# Designing a nanobody against the toxin RelE

The target was the addiction module toxin RelE from Fusobacterium.

Target sequence: MEIRYKNKRIRDICENEKKAIKKYNKIIAEKLIFSIEFLKNSKSLKDVADYNNFRLHELKYERKGQFAIDLGKTTGYRLIIEPVTVNKENEIISYESINIVEIMEVSNHYE

Starting nanobody, numbered sequentially along its chain: QVQLQESGGGLVQAGGSLRLSCTTSGFDADVRTLSWFRQAPGEEREFVGEIYVDFDYTRYADSVKGRFTISRDNAKNTFYLQMNSLKTEDTAVYYCARPKTKLPFLEKPEEYDPWGQGTQVTVSS

Predicted structure:
């Protein structure tokens, strides 16, 4: 799957374990780096949805169209991603058709 | 300084099953990530599958997907390769190996160290 980043800061954190450790901790950093490699090696969002530990789900309201991936069941952290679509303003297609995502942020569930 | 040792290889008829073991020992023997490879005579080592215990994640080469299963005994530092519905094409020396990094999706033999000594699996018709 093609991975894009919202900005350089999130790319640096997602692509560099040492930076992720400094920003968060070793546990979150390991979950994040594994999740990024999983996304890169997935054919589509269907593969992500099939991995139960991610608990992939679509966000609502202002974030409708964005999805969350758990970064560990007990950490309270999530990876927020957005499918990149070229021709649909408000149409949802199957997860098999989504093969490009943008990494938006890493979010603490209890902020 | 981790040491890996495979066992459980042998002769089995096509359609049969076999379970291989990979025992880890030595300094820091709490191995939580492992891959299985195989090598037929005159061929390169071929990726079979990987397990990441901390992520509850396994992945398999297409040629064995649905027939082979990797697991770990948490109490014994032993990994297993359960091979079902065996075919003559599965005949090879099977190796377990530890990746040099914690990254998943490493399929090149150069990305692994240490290796076990291998166990022969022969599938007859």
């Amino acid at each position: 799957m093609e991975i894009r980043y919202k900005n350089k800061r999130i790319r640096d954190i997602c692509e560099n374990e040492k930076k992720a450790i400094k920003k968060y901790n070793k546990i979150i950093a390991e979950k994040l780096i594994f999740s990024i490699e999983f996304l890169k090696n997935s054919k589509s969002l269907k593969d992500v949805a099939d991995y139960n530990n991610f608990r992939l789900h679509e966000l609502k309201y202002e974030r409708k169209g964005q999805f969350a991936i758990d970064l560990g069941k007990t950490t309270g952290y999530r990876l927020i991603i957005e499918p990149v679509t070229v021709n649909k303003e408000n149409e949802i297609i199957s997860y098999e058709s989504i093969n490009i995502v943008e990494i938006m942020e890493v979010s603490n569930h209890y902020e | 300084q981790v040491q890996l040792q495979e066992s459980g290889g042998g002769l089995v008829q096509a359609g049969g099953s076999l379970r291989l073991s990979c025992t880890t020992s030595g300094f820091d023997a709490d191995v939580r990530t492992l891959s299985w490879f195989r090598q037929a005579p005159g061929e390169e080592r071929e990726f079979v599958g990987e397990i990441y215990v901390d992520f509850d994640y396994t992945r398999y080469a297409d040629s064995v997907k649905g027939r082979f299963t990797i697991s770990r005994d948490n109490a014994k530092n032993t990994f297993y390769l359960q091979m079902n519905s065996l075919k003559t094409e599965d005949t090879a020396v099977y190796y377990c190996a530890r990746p040099k990094t914690k990254l998943p999706f490493l399929e090149k033999p150069e990305e692994y160290d240490p290796w076990g000594q291998g166990t022969q699996v022969t599938v007859s018709s």

Every structure and binding outcome described here was predicted by computation, and none was measured.

(1) The binder substitution Y57F, in CDR2, ranked better than the starting design and became the baseline. Tyrosine had rested against target F34, F38 and Y51, and phenylalanine kept the same partners. The two differ only by a hydroxyl, so this aromatic patch may prefer a less polar ring, although the contacts themselves showed no difference.

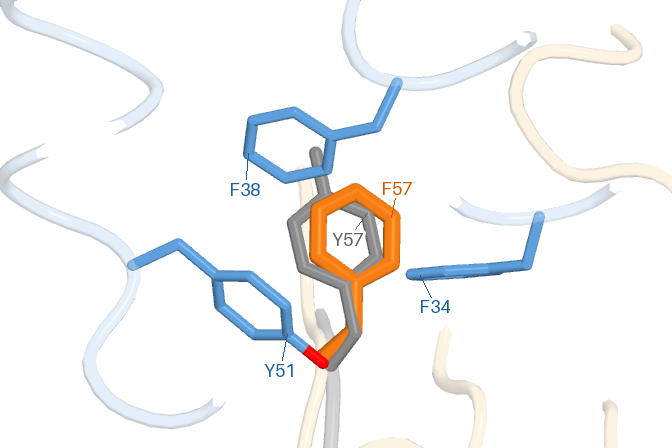
Y57F beside target F34, F38 and Y51, with the old side chain in gray, the new one in orange and target residues in blue. Here and below, any dashes link polar atoms that lie close in one sampled model; the text follows the consensus of the predictions, so the two can differ.

(2) With D56N, also in CDR2, the ranking stayed about the same, and the substitution was not kept. Aspartate and asparagine each only grazed target Y51 and N53. Removing the negative charge seemed to matter little at this fringe position.

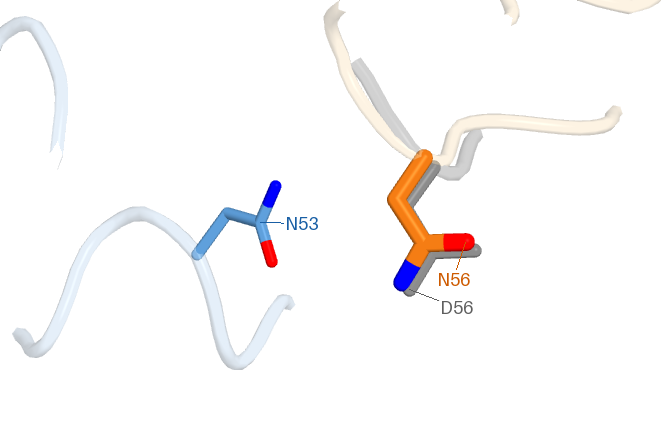
D56N next to target N53.

(3) The CDR2 mutant F55L ranked worse and was set aside. Binder F55 had lain against target K31 and F34, with backbone hydrogen bonds to target Y51 and N53. Leucine preserved those bonds and the F34 contact but no longer reached K31. A broad ring probably covers this stretch of helix better than a smaller, branched side chain.

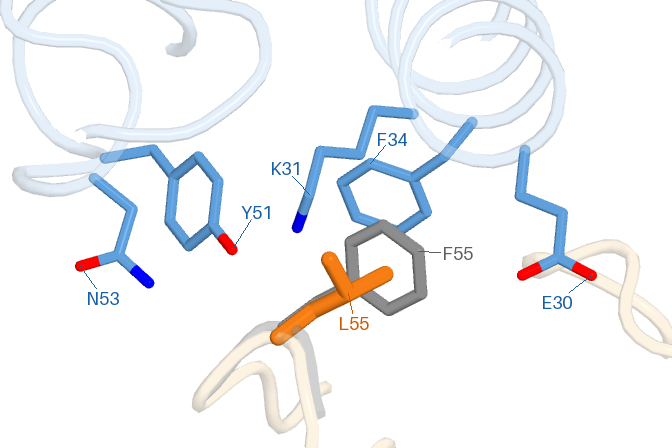
F55L among target E30, K31, F34, Y51 and N53.

(4) P104L, in CDR3, ranked about level with the baseline, so proline stayed. Both residues sat against target F34 and E37, and in the mutant the neighboring binder F105 also met target F34. Trading proline's compact ring for a flexible aliphatic side chain brought no evident net benefit.

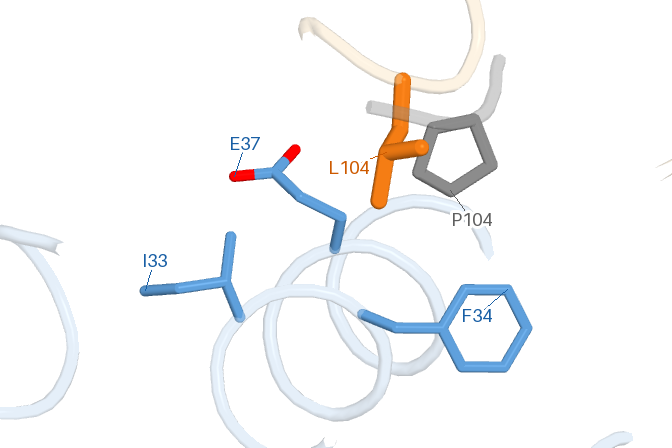
P104L with target I33, F34 and E37.

(5) P104F ranked better and was carried forward alongside Y57F. Phenylalanine retained the contacts with target F34 and E37 and extended to target I33, while binder Y52 regained a contact with F34 seen in the starting design. Since leucine had neither reached I33 nor helped, the gain plausibly came from the larger, flat ring covering more nonpolar surface on the helix.

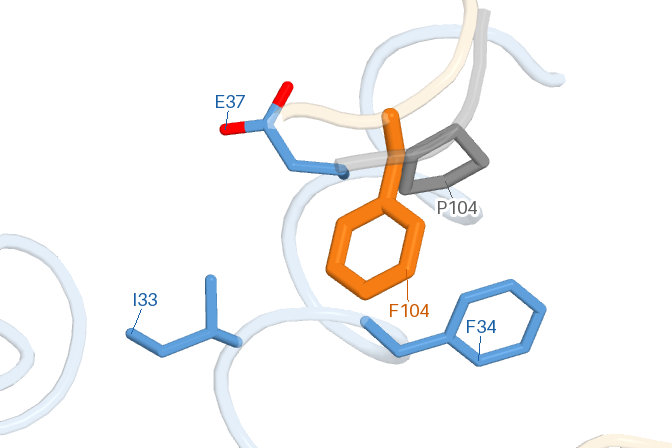
P104F with target I33, F34 and E37.

(6) The substitution Y52I, in CDR2, ranked worse than the new baseline and was dropped. Isoleucine still touched target F34, as tyrosine had, but other contacts gave way. Binder D54 lost its backbone hydrogen bond to target K31, and binder F55 and F104 parted from target E30 and E37, respectively. This suggests that the tyrosine helped position the surrounding binder residues.

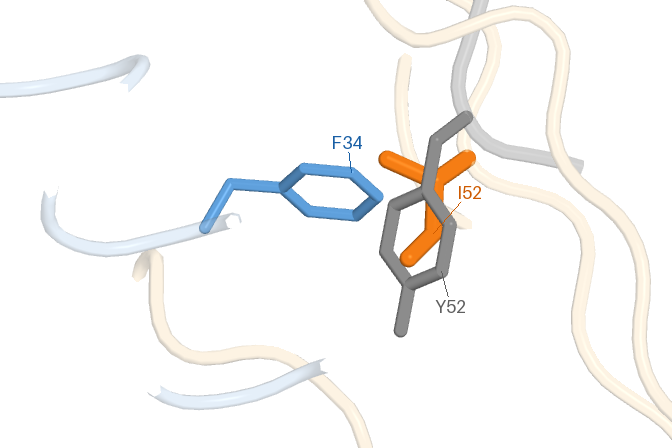
Y52I beside target F34.

(7) The double mutant F104A/F105V ranked far worse, and both CDR3 phenylalanines were retained. In the baseline, binder F104 had covered target I33, F34 and E37, and binder F105 had covered target F34, E37, F38 and N41. With the smaller side chains, the nanobody could not be placed reliably on the target. Lost hydrophobic surface was a likely cause, but this mutant could not apportion the effect between the two positions.

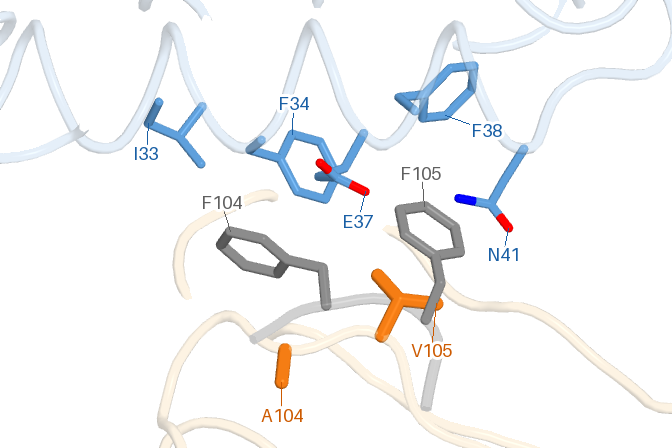
F104A/F105V laid onto the earlier design's pose, with target I33, F34, E37, F38 and N41.

(8) F57I ranked far worse and left the baseline unchanged. The CDR2 ring had nestled against target F34, F38 and Y51, whereas the isoleucine mutant yielded no dependable binding geometry. Isoleucine is also hydrophobic, so the patch appeared to need something more specific, probably a flat aromatic shape.

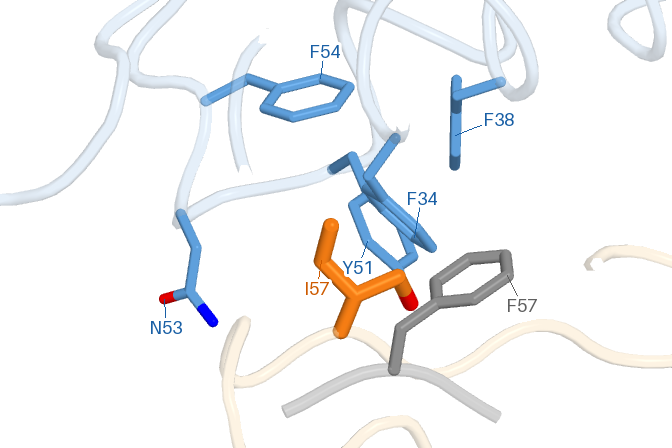
F57I with target F34, F38, Y51, N53 and F54.

(9) Ranking fell sharply with F55K, which was discarded. The phenylalanine's packing against target E30, K31 and F34 disappeared, along with its backbone hydrogen bonds to target Y51 and N53. The new lysine instead sat near the positive charge of target K31, and binder D54 lost its backbone hydrogen bond to that residue. Charge repulsion on top of the missing ring could explain why lysine fared worse than leucine had.

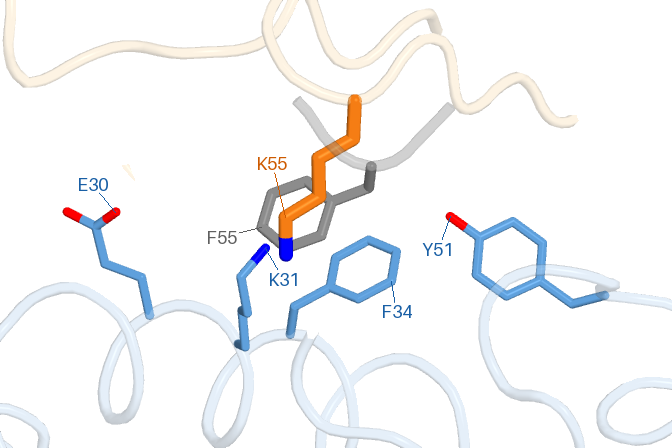
F55K among target E30, K31, F34 and Y51.

(10) D54S/F57H, a pair of CDR2 substitutions, ranked far worse, and neither was kept. Binder D54 had made a backbone hydrogen bond to target K31, and binder F57 had engaged target F34, F38 and Y51. The mutant's placement was too uncertain to assign new contacts. A smaller, more polar histidine might suit that patch poorly, but its effect could not be separated from that of D54S.

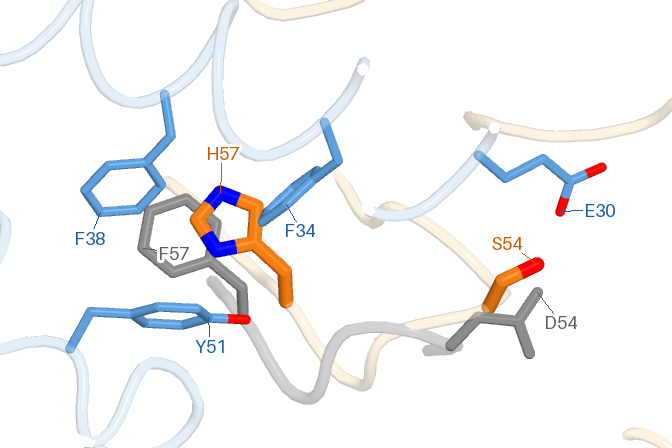
D54S/F57H with target E30, F34, F38 and Y51.

(11) The Y52D mutant ranked far worse, so tyrosine remained. Where the ring had leaned on target F34, aspartate found no consistent partner. Binder D54 again lost its backbone hydrogen bond to target K31, and binder F104 lost touch with target E37. Isoleucine had at least preserved the F34 contact, and a short, charged side chain was presumably a poorer neighbor still for that nonpolar ring.

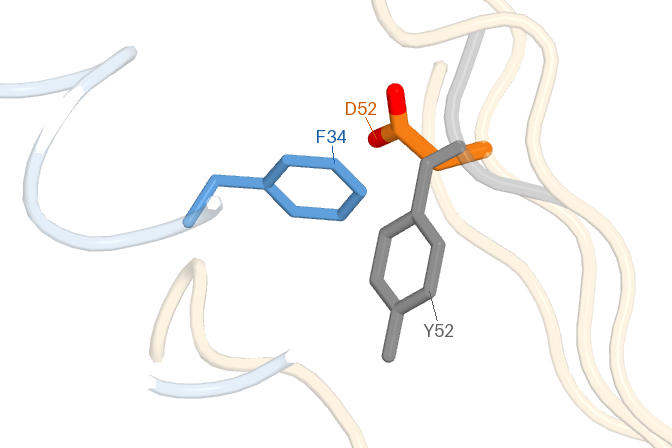
Y52D beside target F34.

(12) F57W ranked far worse and was not adopted. Tryptophan met target F34, F38 and Y51 just as phenylalanine had, so the contacts did not explain the drop. One possibility is that the bulkier indole fitted the space awkwardly. Being aromatic was evidently not enough at this position.

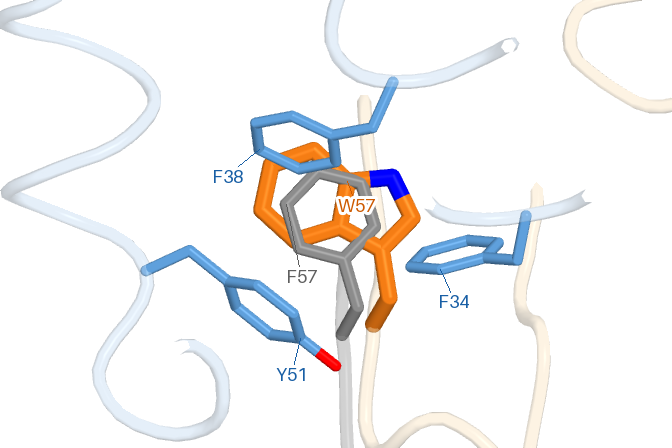
F57W with target F34, F38 and Y51.

(13) K102R/L103R, in CDR3, ranked better, and both substitutions joined the baseline. Binder R102 formed a salt bridge with target E30, which lysine had made in the starting design but lacked in the preceding baseline. Like lysine, it lay near the positively charged target K26. Binder R103 brushed target E37, where leucine had by then had no persistent contact. Arginine's reach toward these acidic residues may have helped, though neither substitution was tested alone. The gain came despite the loss of the backbone hydrogen bond between binder D54 and target K31.

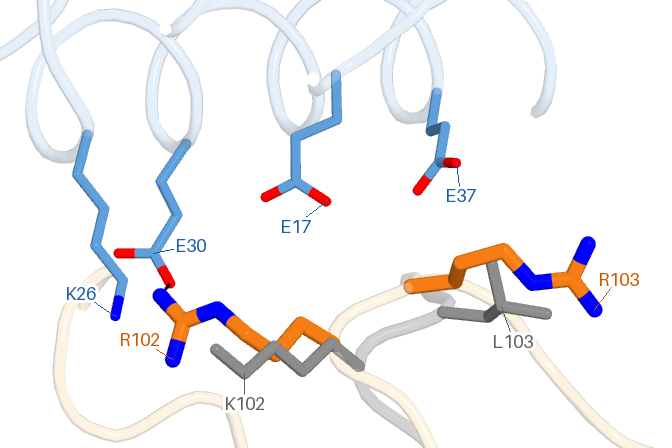
K102R/L103R with target E17, K26, E30 and E37.

(14) K108G, further along CDR3, made little difference to the ranking and was not carried forward. Neither lysine nor glycine had a lasting contact with the target, consistent with a position outside the interface.

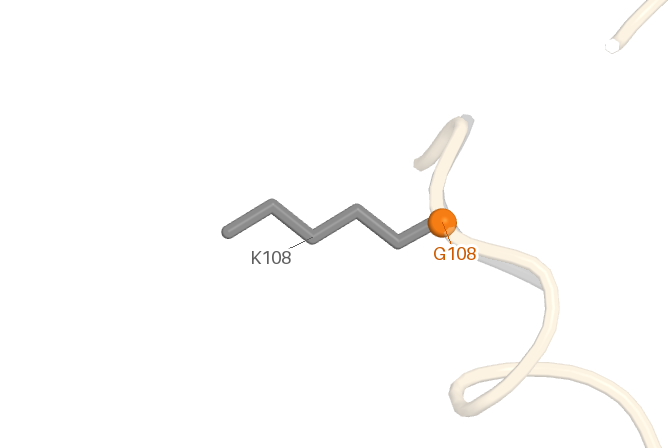
K108G, with no target residue near enough to be drawn.

(15) With F57D the design ranked far worse, and phenylalanine stayed. The substitution replaced the ring facing target F34, F38 and Y51 with a small carboxylate, and no trustworthy arrangement of the complex emerged. Burying a charge among aromatic side chains is costly, which probably compounded the loss of packing.

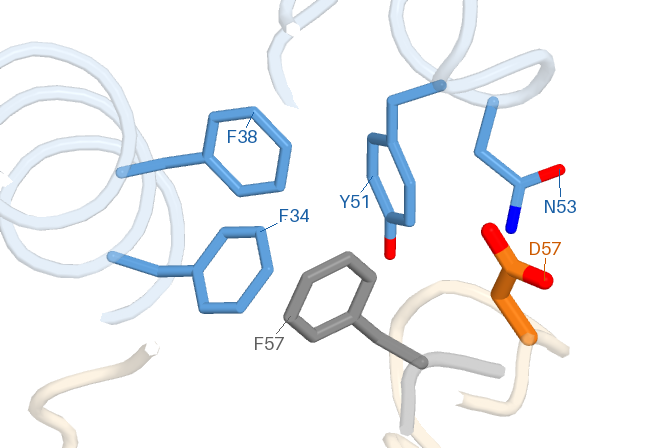
F57D with target F34, F38, Y51 and N53.

(16) The CDR1 mutant A29S ranked on a par with the baseline, which stood. Alanine had not engaged the target in any sustained way, and serine's added hydroxyl found no partner there either.

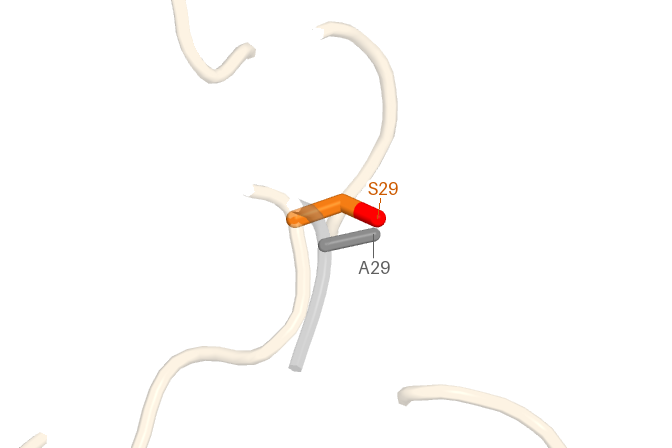
A29S, with no target residue within drawing range.

(17) R103Q left the ranking essentially unchanged, and arginine was kept. Its glancing contact with target E37 vanished with glutamine, at no apparent cost. A positive charge at binder position 103 therefore seemed dispensable, hinting, without proving, that K102R had mattered more in the earlier pair.

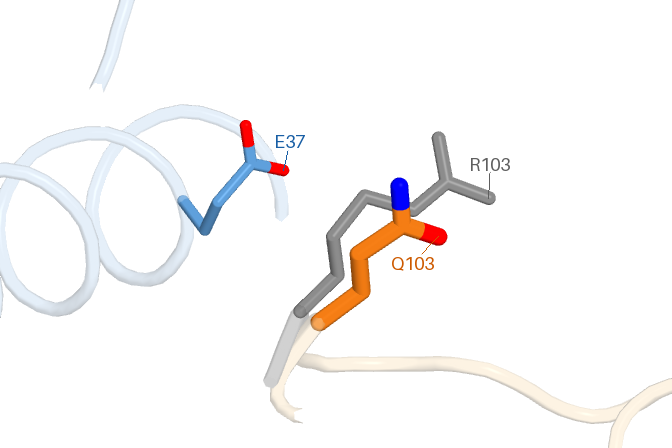
R103Q near target E37.

(18) F104N ranked worse and was set aside. In this baseline the binder's ring had spanned target E30, I33, F34 and E37. Asparagine kept only F34 and E37, while adding both backbone and side-chain hydrogen bonding to E37, and binder R102 gained a salt bridge with target E17. The new polar interactions apparently did not repay the lost ring, perhaps because such groups must give up favorable interactions with water.

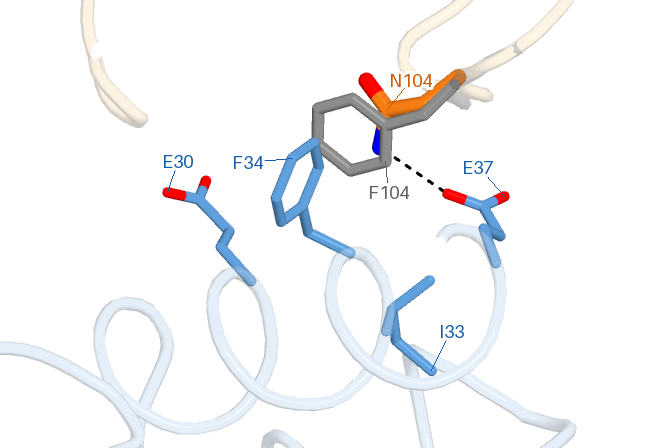
F104N with target E30, I33, F34 and E37.

(19) The F105G mutant ranked far worse and was not kept. Phenylalanine had stretched across target F34, E37, F38 and N41, whereas glycine only skimmed N41. Its CDR3 neighbors rearranged: binder R103 settled against target E37, and binder F104 picked up target F38 but left I33. That shift did not appear to replace the missing ring, and glycine may also have loosened the loop.

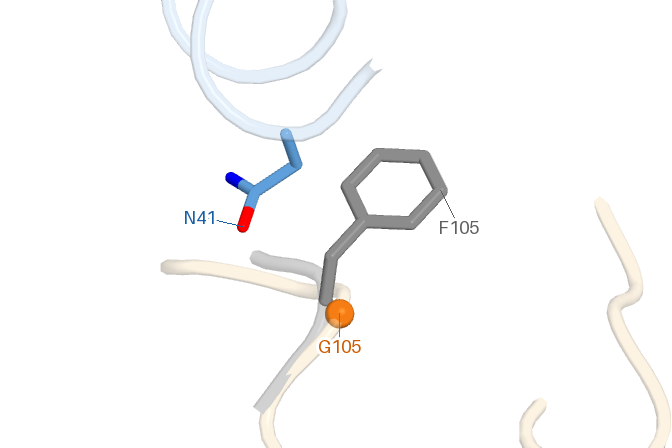
F105G near target N41, with the old binder laid onto the new pose.

The best design overall was mutant 13, which carried Y57F/K102R/L103R/P104F. It ranked far better than the starting nanobody, and its interface was predicted with confidence.

Final sequence: QVQLQESGGGLVQAGGSLRLSCTTSGFDADVRTLSWFRQAPGEEREFVGEIYVDFDFTRYADSVKGRFTISRDNAKNTFYLQMNSLKTEDTAVYYCARPKTRRFFLEKPEEYDPWGQGTQVTVSS

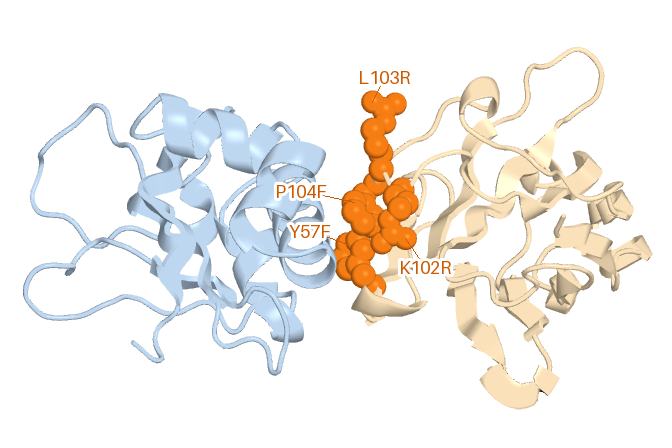
The whole final complex, with the target in pale blue, the binder in pale orange and side chains that differ from the start as orange spheres.

The predictions favored a binder that surrounded target F34 with aromatic side chains from CDR2 and CDR3. In CDR2, Y52 rested on that residue, while F55 covered target E30, K31 and F34 and made backbone hydrogen bonds to target Y51 and N53. Binder position 57, facing target F34, F38 and Y51, did best with phenylalanine, followed by tyrosine. In CDR3, phenylalanines at 104 and 105 together covered the helical face from target E30 to N41. At the edge, the favored design placed R102 within salt-bridge reach of target E30, although that substitution was only assessed together with L103R. The single substitutions tried at binder positions 29, 56, 103 and 108 mattered little.

The predictions disfavored shrinking the binder's core rings, putting charge at 52, 55 or 57, enlarging 57 to tryptophan, and trading the ring at 104 for hydrogen bonds. For stronger predicted binding, this target called above all for a closely fitted aromatic core, with charged side chains kept to its rim.